The target is an SCP2 sterol-binding domain-containing protein from Actinomycetota, or possibly one domain of it.

Target sequence: MAVKFLSPEWLSEVTTALENHQGFQDAAREMELAIQFNVLDSPLGDTGYHLMITPQAITIALGIREDLDMTISQSYETAAAIMKGSLNVQSAFITGKIKVSGNLAKLMVHRNGIEQWLAAVSDIDVEY

Its binding site is a largely helical, hydrophobic surface bordered by a strand and a few charged side chains. Facing it is an 84-residue minibinder.

Starting binder: PTEEERAQLMMLAAAAAWIILDALNERELLRHLDLVDENIEREGMSDYLKRRFAEVRADAIEVFRAKRRGEPFDAEAFLRRYEQ

A model of the two together, with the target as the first chain:
Amino acid sequence: MAVKFLSPEWLSEVTTALENHQGFQDAAREMELAIQFNVLDSPLGDTGYHLMITPQAITIALGIREDLDMTISQSYETAAAIMKGSLNVQSAFITGKIKVSGNLAKLMVHRNGIEQWLAAVSDIDVEY
Amino acid sequence: PTEEERAQLMMLAAAAAWIILDALNERELLRHLDLVDENIEREGMSDYLKRRFAEVRADAIEVFRAKRRGEPFDAEAFLRRYEQ
Repeated sequence: MAVKFLSPEWLSEVTTALENHQGFQDAAREMELAIQFNVLDSPLGDTGYHLMITPQAITIALGIREDLDMTISQSYETAAAIMKGSLNVQSAFITGKIKVSGNLAKLMVHRNGIEQWLAAVSDIDVEY
Repeated sequence: PTEEERAQLMMLAAAAAWIILDALNERELLRHLDLVDENIEREGMSDYLKRRFAEVRADAIEVFRAKRRGEPFDAEAFLRRYEQ
């Protein structure tokens, strides 16, 4: 049964997917990264979630937080395309479809972990 | 330059750094740098940003060629070049 993108049910599926994805878990052991994802123009309005990764813990939650390492802003259409795998994250960044503010060096250092995150969630049955 | 222009310049430099890290050869590097230039034009970015990205682009080509010759690439140092 599909879960709605950016819903509490989606968040639960993401948590499970991250816990069970060996590639992401391996990457996370070397990460210290806190990202706010802002999604504009969603069916739920402007919304967001944040992902906090340390070697000891991985946390994801709905809502808007400031004072994290970086904020990634994108339209709902862009976020959905990235989640579906039809838009590559590097391409989205290059073409300005995602905007990043904050610690850009950490973005570069942890780009593989971001790709593993997307791989981990790619099989979730999501309603967009 | 405005604070918004400074932030946008850092975004453009980060895009270039990501391209340097992932490009397999110079042709691919140039193709992706062209995409950044196309975005700059499409977004109507300021003359300051157009000028500064021309510098970033030239630096990226030089750094990529050095990387291909075996010199290490330090993305953080590359980004620091464009912090005022």

The binder's first helix lies across the target's Phe93, Leu104 and Met108. Helix 2 meets the target's Ile94 and Thr95, while helix 4 sits by its Ala105. Every residue numbered 89 or higher here belongs to the target, and all mutations are in the binder. All structures and effects on binding are computed predictions, not measurements. Each variant is built from the best design so far, the incumbent, and compared with it.

## Variant 1: positions 11 and 19

With methionine 11 changed to alanine and isoleucine 19 to leucine, modelled binding drops. Met11 rests against the target's Phe93, Lys99 and Val100, whereas alanine only grazes Phe93 and Leu104. Position 19 keeps its contact with Ile94, so the shortened residue 11 is the likelier cause, though it is not isolated.

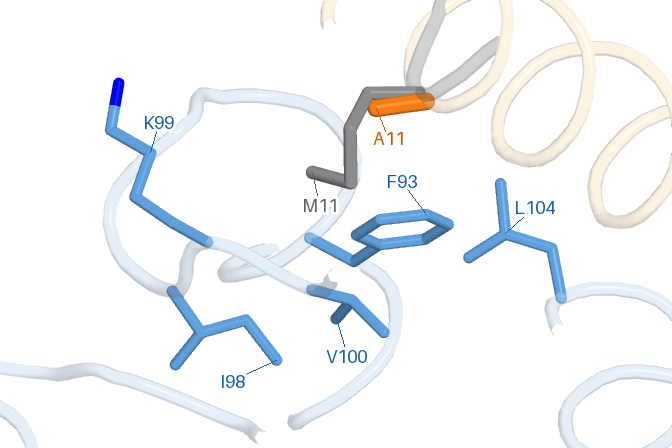
Methionine 11 to alanine near target Phe93, Lys99 and Val100, with the old side chain gray, the new one orange and target residues blue. Only one of the repeated predictions is pictured each time, with dashes for its possible hydrogen bonds; a bond that most other predictions lack is treated as absent in the text.

## Variant 2: positions 36, 39 and 76

Should the binder carry valine 36 to alanine, asparagine 39 to aspartate and glutamate 76 to leucine, its affinity is expected to fall sharply. The original residues lie by the target's Ile94, Thr95 and Ala105, respectively. The variant cannot be placed reliably on the target, so contacts offer no explanation.

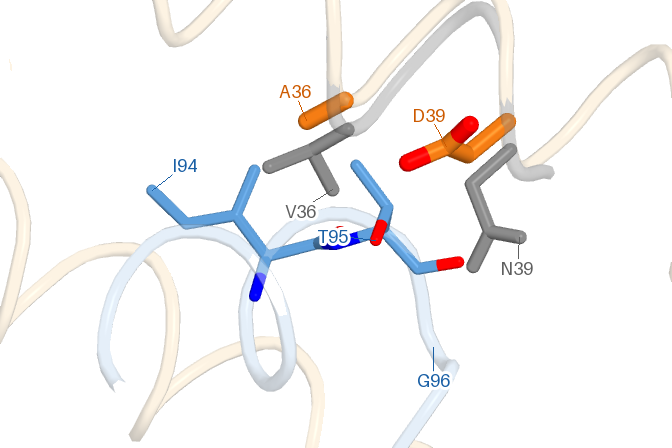
Asparagine 39 to aspartate and valine 36 to alanine, overlaid on the earlier pose beside target Ile94 and Thr95.

## Variant 3: positions 14, 15 and 17

In silico, alanine 14 to asparagine, alanine 15 to proline and alanine 17 to methionine should greatly lower affinity. These alanines sit against the target's Phe93, Leu104 and Met108, and no dependable complex emerges without them. Proline may distort the helix, or the larger side chains may crowd the interface.

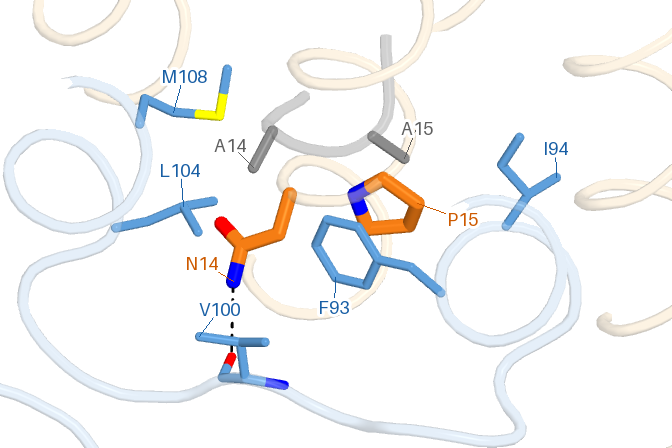
Alanine 14 to asparagine and alanine 15 to proline near target Phe93 and Leu104.

## Variant 4: position 18

Tryptophan 18 becomes tyrosine, and the predicted outcome is a decline. Trp18 spans the target's Val89, Gln90, Phe93, Leu107, Met108 and Arg111, with a backbone hydrogen bond to Gln90. Tyrosine loses that bond along with Val89 and Leu107, and the binder's Ala15 slips off Phe93. A single ring seems too small for this space.

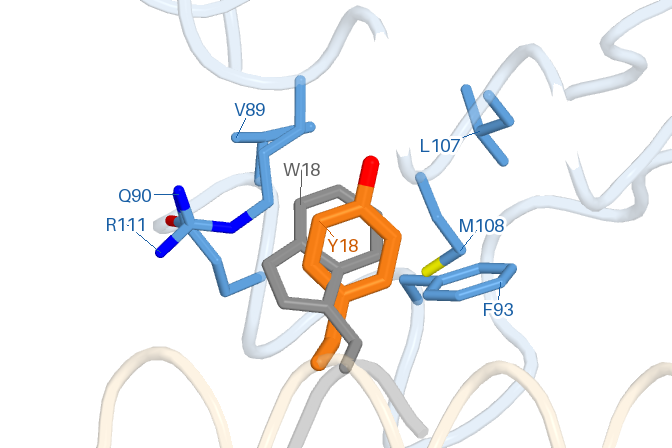
Tryptophan 18 to tyrosine among target Val89, Gln90, Phe93 and Leu107.

## Variant 5: position 75

In the computational screen, alanine 75 to methionine leaves binding about the same. This helix 4 residue keeps its contact with the target's Met108 and adds Ala105, while the binder's Trp18 loses Leu107. Extra bulk appears tolerated but unrewarded, and alanine stays.

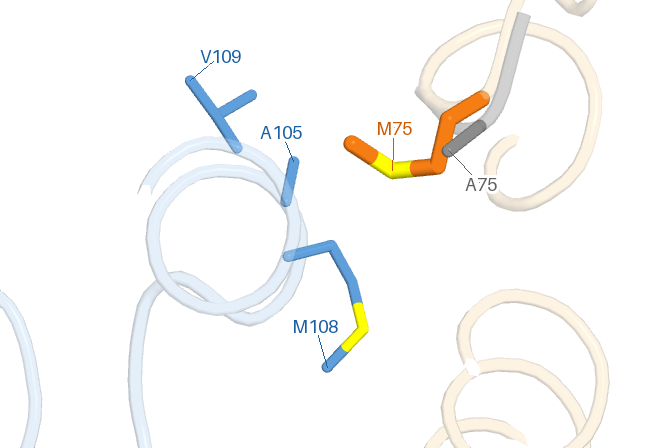
Alanine 75 to methionine beside target Ala105 and Met108.

## Variant 6: positions 35 and 42

With leucine 35 to alanine and arginine 42 to leucine, the modelled interaction loses strength against the incumbent. Position 35 still skims the target's Ile94, but position 42 gives up its faint contact with Thr95. Elsewhere in the binder, Val36 gains Ile94, Trp18 loses Leu107 and Ala75 loses Met108, suggesting that these helix 2 mutations shift the overall fit.

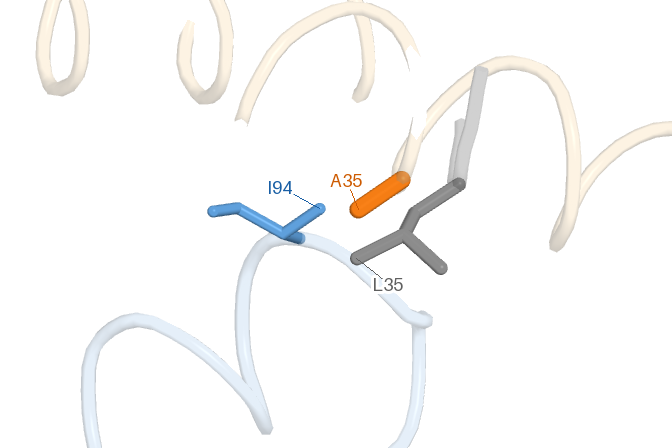
Leucine 35 to alanine beside target Ile94.

## Variant 7: position 21

Trying leucine 21 to asparagine lowers predicted binding. Both side chains lie against the target's Arg111, so the contacts alone do not explain it. Leucine may be a better partner for the hydrocarbon stretch of that arginine.

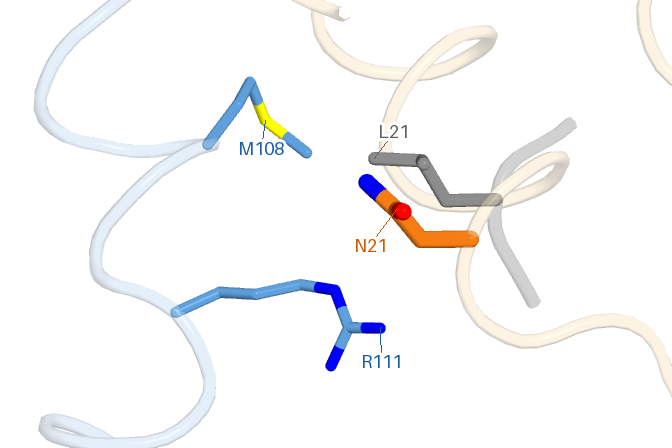
Leucine 21 to asparagine near target Met108 and Arg111.

## Variant 8: position 11

Should the binder carry methionine 11 to asparagine, its affinity is predicted to rise greatly, making this the new incumbent. Asn11 keeps the contact with the target's Phe93 and trades packing against Lys99 and Val100 for a hydrogen bond to the Val100 backbone. The binder's Met10 also gains Leu104, although Trp18 loses Leu107.

A strand's backbone can offer polar partners that an amide satisfies and that neither methionine nor alanine can. That plausibly explains the advantage of asparagine.

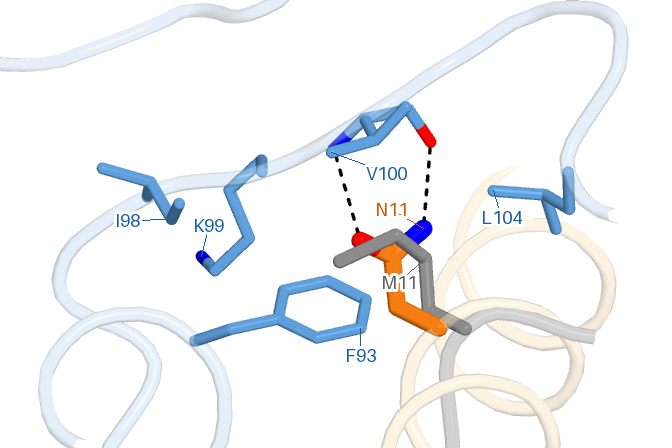
Methionine 11 to asparagine near target Phe93, Lys99 and Val100.

## Variant 9: position 10

In silico, methionine 10 to valine should lower affinity substantially. Valine still touches the target's Leu104, but the binder's Ala17 loses Met108. That is little visible change for so large an effect. Valine is shorter and less suited to helices, so it may alter how helix 1 sits.

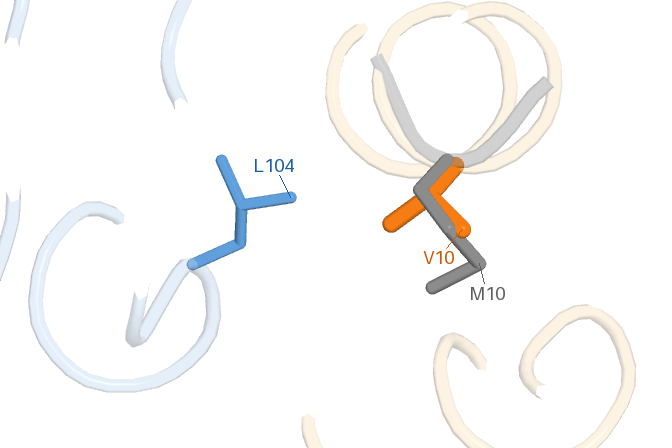
Methionine 10 to valine beside target Leu104.

## Variant 10: positions 14 and 15

Two mutations are made, alanine 14 to glycine and alanine 15 to serine. The computed outcome is an improvement, and both are kept. Ala14 leans on the target's Phe93 and Leu104, whereas glycine only brushes Phe93 and Met108. Ser15 retains Phe93, adds Ile94 and hydrogen bonds to the Phe93 backbone. Glycine may let the helix settle closer, but the two contributions cannot be separated.

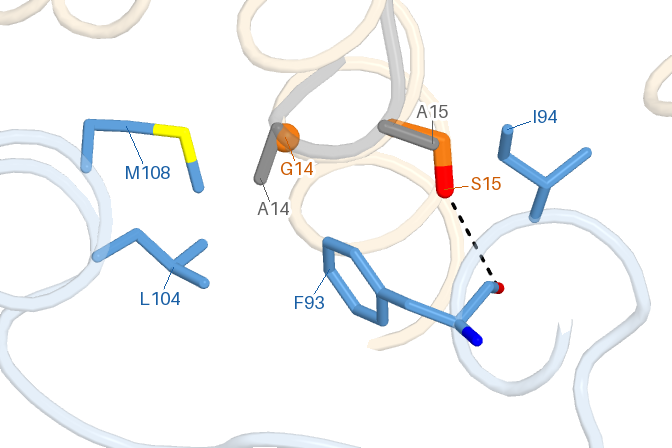
Alanine 15 to serine and alanine 14 to glycine near target Phe93 and Ile94.

## Variant 11: positions 17, 18 and 75

In the screen, alanine 17 to valine, tryptophan 18 to phenylalanine and alanine 75 to glycine are predicted to weaken binding severely. Phe18 keeps the target's Phe93, Met108 and Arg111 but loses Val89, Gln90 and Leu107. Val17 stays on Met108 while Gly75 leaves it, and the binder's Met10 and Leu21 lose their contacts too. The smaller ring probably contributes, echoing tyrosine.

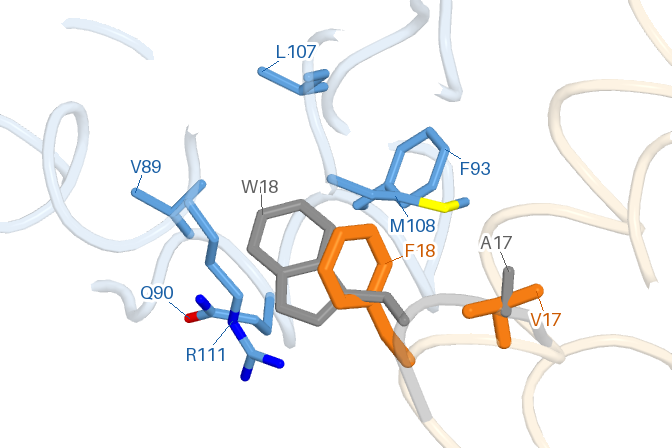
Tryptophan 18 to phenylalanine and alanine 17 to valine near target Gln90, Phe93 and Met108.

## Variant 12: positions 29, 32 and 76

With leucine 29 to methionine, histidine 32 to glutamine and glutamate 76 to alanine, the predicted interaction gains strength, and all three join the incumbent. Gln32 settles against the target's Ile94, which histidine hardly reaches in the previous incumbent. Ala76 eases away from Ala105, and position 29 has no lasting target contact either way. A salt bridge also appears between binder Glu43 and target Lys99. Helix 2 may be better seated, though no single mutation can take the credit.

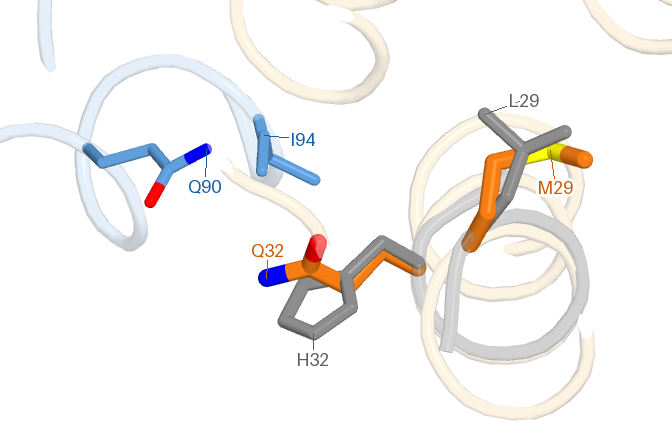
Histidine 32 to glutamine and leucine 29 to methionine, with target Gln90 and Ile94.

## Variant 13: positions 19, 21 and 75

Trying isoleucine 19 to valine, leucine 21 to glycine and alanine 75 to serine makes modelled binding drop steeply. Val19 and Ser75 keep their partners, but Gly21 loses the target's Met108 and scarcely reaches Arg111. The bond from Trp18 to Gln90 and the Glu43 salt bridge disappear, and binder Asp22 nears the like-charged target Glu115. Ser15 regains its bond to Phe93, which has lapsed in the incumbent. Losing leucine's bulk and helix support may outweigh that gain.

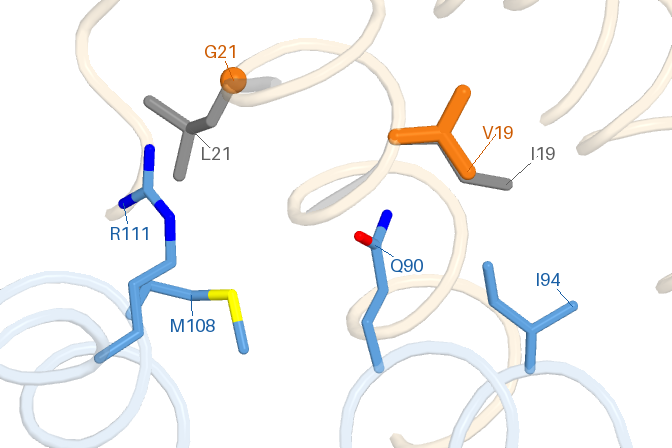
Isoleucine 19 to valine and leucine 21 to glycine near target Ile94, Met108 and Arg111.

## Variant 14: positions 11 and 15

Should the binder revert asparagine 11 to methionine and serine 15 to alanine, its affinity is expected to fall a long way. Ala15 touches the target's Phe93 and Ile94 as serine does. Met11 restores its old packing but loses the hydrogen bond to Val100, and the binder's Met10 and Glu43 disengage. Given the earlier single mutation, position 11 is the likely main cause.

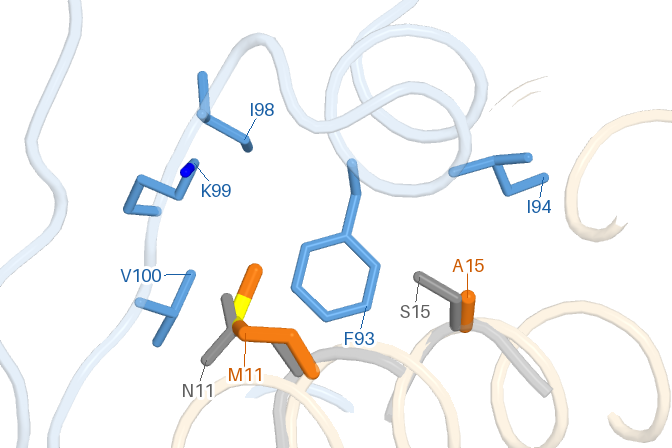
Asparagine 11 to methionine and serine 15 to alanine near target Phe93, Ile94 and Val100.

## Variant 15: position 79

In silico, leucine 79 to asparagine should lower affinity. From helix 4, Leu79 covers the target's Leu104 and Ala105. Asparagine makes only glancing contact with Leu104 and Met108, and the binder's Met10 loses Leu104. This nonpolar patch seems to prefer a hydrophobic partner.

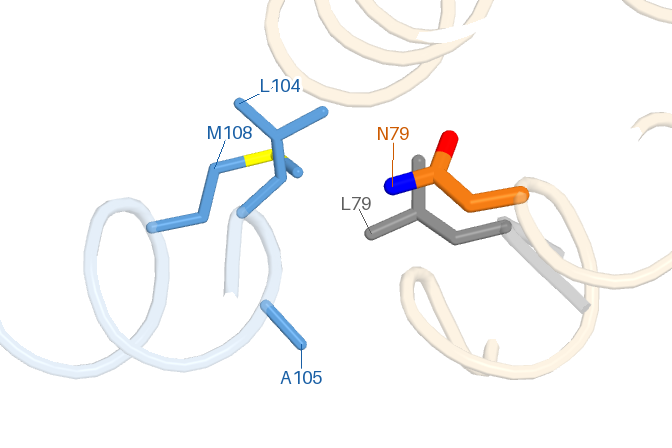
Leucine 79 to asparagine near target Leu104, Ala105 and Met108.

## Variant 16: positions 18, 39 and 42

The mutations are tryptophan 18 to leucine, asparagine 39 to serine and arginine 42 to tyrosine, and the predicted outcome is a large decline. In the incumbent, Asn39 touches the target's Thr95 and Arg42 hydrogen bonds to its backbone. Changing both while shrinking Trp18 may undermine two parts of the interface, but there is no trustworthy bound structure to check.

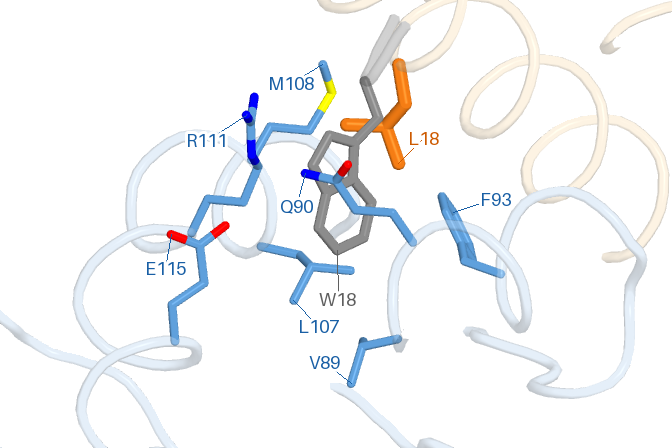
Tryptophan 18 to leucine among target Gln90, Phe93, Met108 and Arg111.

## Variant 17: positions 11, 18 and 75

In the screen, asparagine 11 to tyrosine, tryptophan 18 to valine and alanine 75 to valine are predicted to weaken binding greatly. The binder's placement is again uncertain, leaving the new contacts unknown. Removing both the amide that bonds to the target's Val100 and the broad ring against Phe93 is a plausible cause.

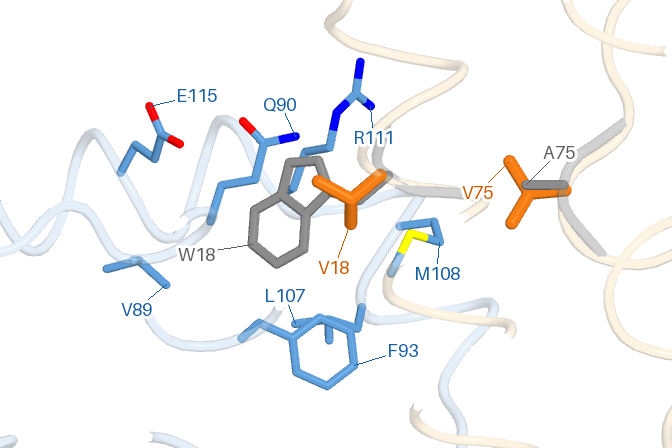
Tryptophan 18 to valine and alanine 75 to valine, overlaid on the earlier pose near target Phe93 and Met108.

## What the target wants

The best design is variant 12, predicted to bind far better than the start, with a confidently modelled interface. It carries Asn11, Gly14, Ser15, Met29, Gln32 and Ala76.

Final binder: PTEEERAQLMNLAGSAAWIILDALNEREMLRQLDLVDENIEREGMSDYLKRRFAEVRADAIEVFRAKRRGEPFDAAAFLRRYEQ

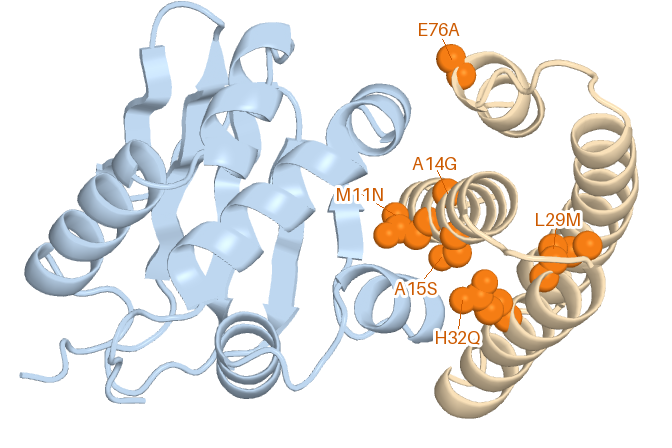
The final complex, with the target pale blue, the binder pale orange and side chains that differ from the start as orange spheres.

The predictions favor an interface built around the binder's first helix. Position 18 wants tryptophan's broad ring across the target's Val89, Phe93 and Met108, and position 11 wants a short amide that can hydrogen bond to the Val100 backbone. Between them, small residues do well at 14 and 15, particularly glycine and serine together. Hydrophobic support comes from the binder's Met10 and Leu79 over target Leu104, and from Leu21 against Met108 and Arg111. Position 75 accepts alanine or methionine.

On helix 2, the favored design sets Gln32 against the target's Ile94, Asn39 and Arg42 against Thr95, and Glu43 against Lys99, though none is tested alone. The predictions argue against shrinking Trp18, putting valine at 10, or replacing the leucines at 21 and 79 with polar asparagine. More tentatively, they discourage proline and added bulk among positions 14, 15 and 17.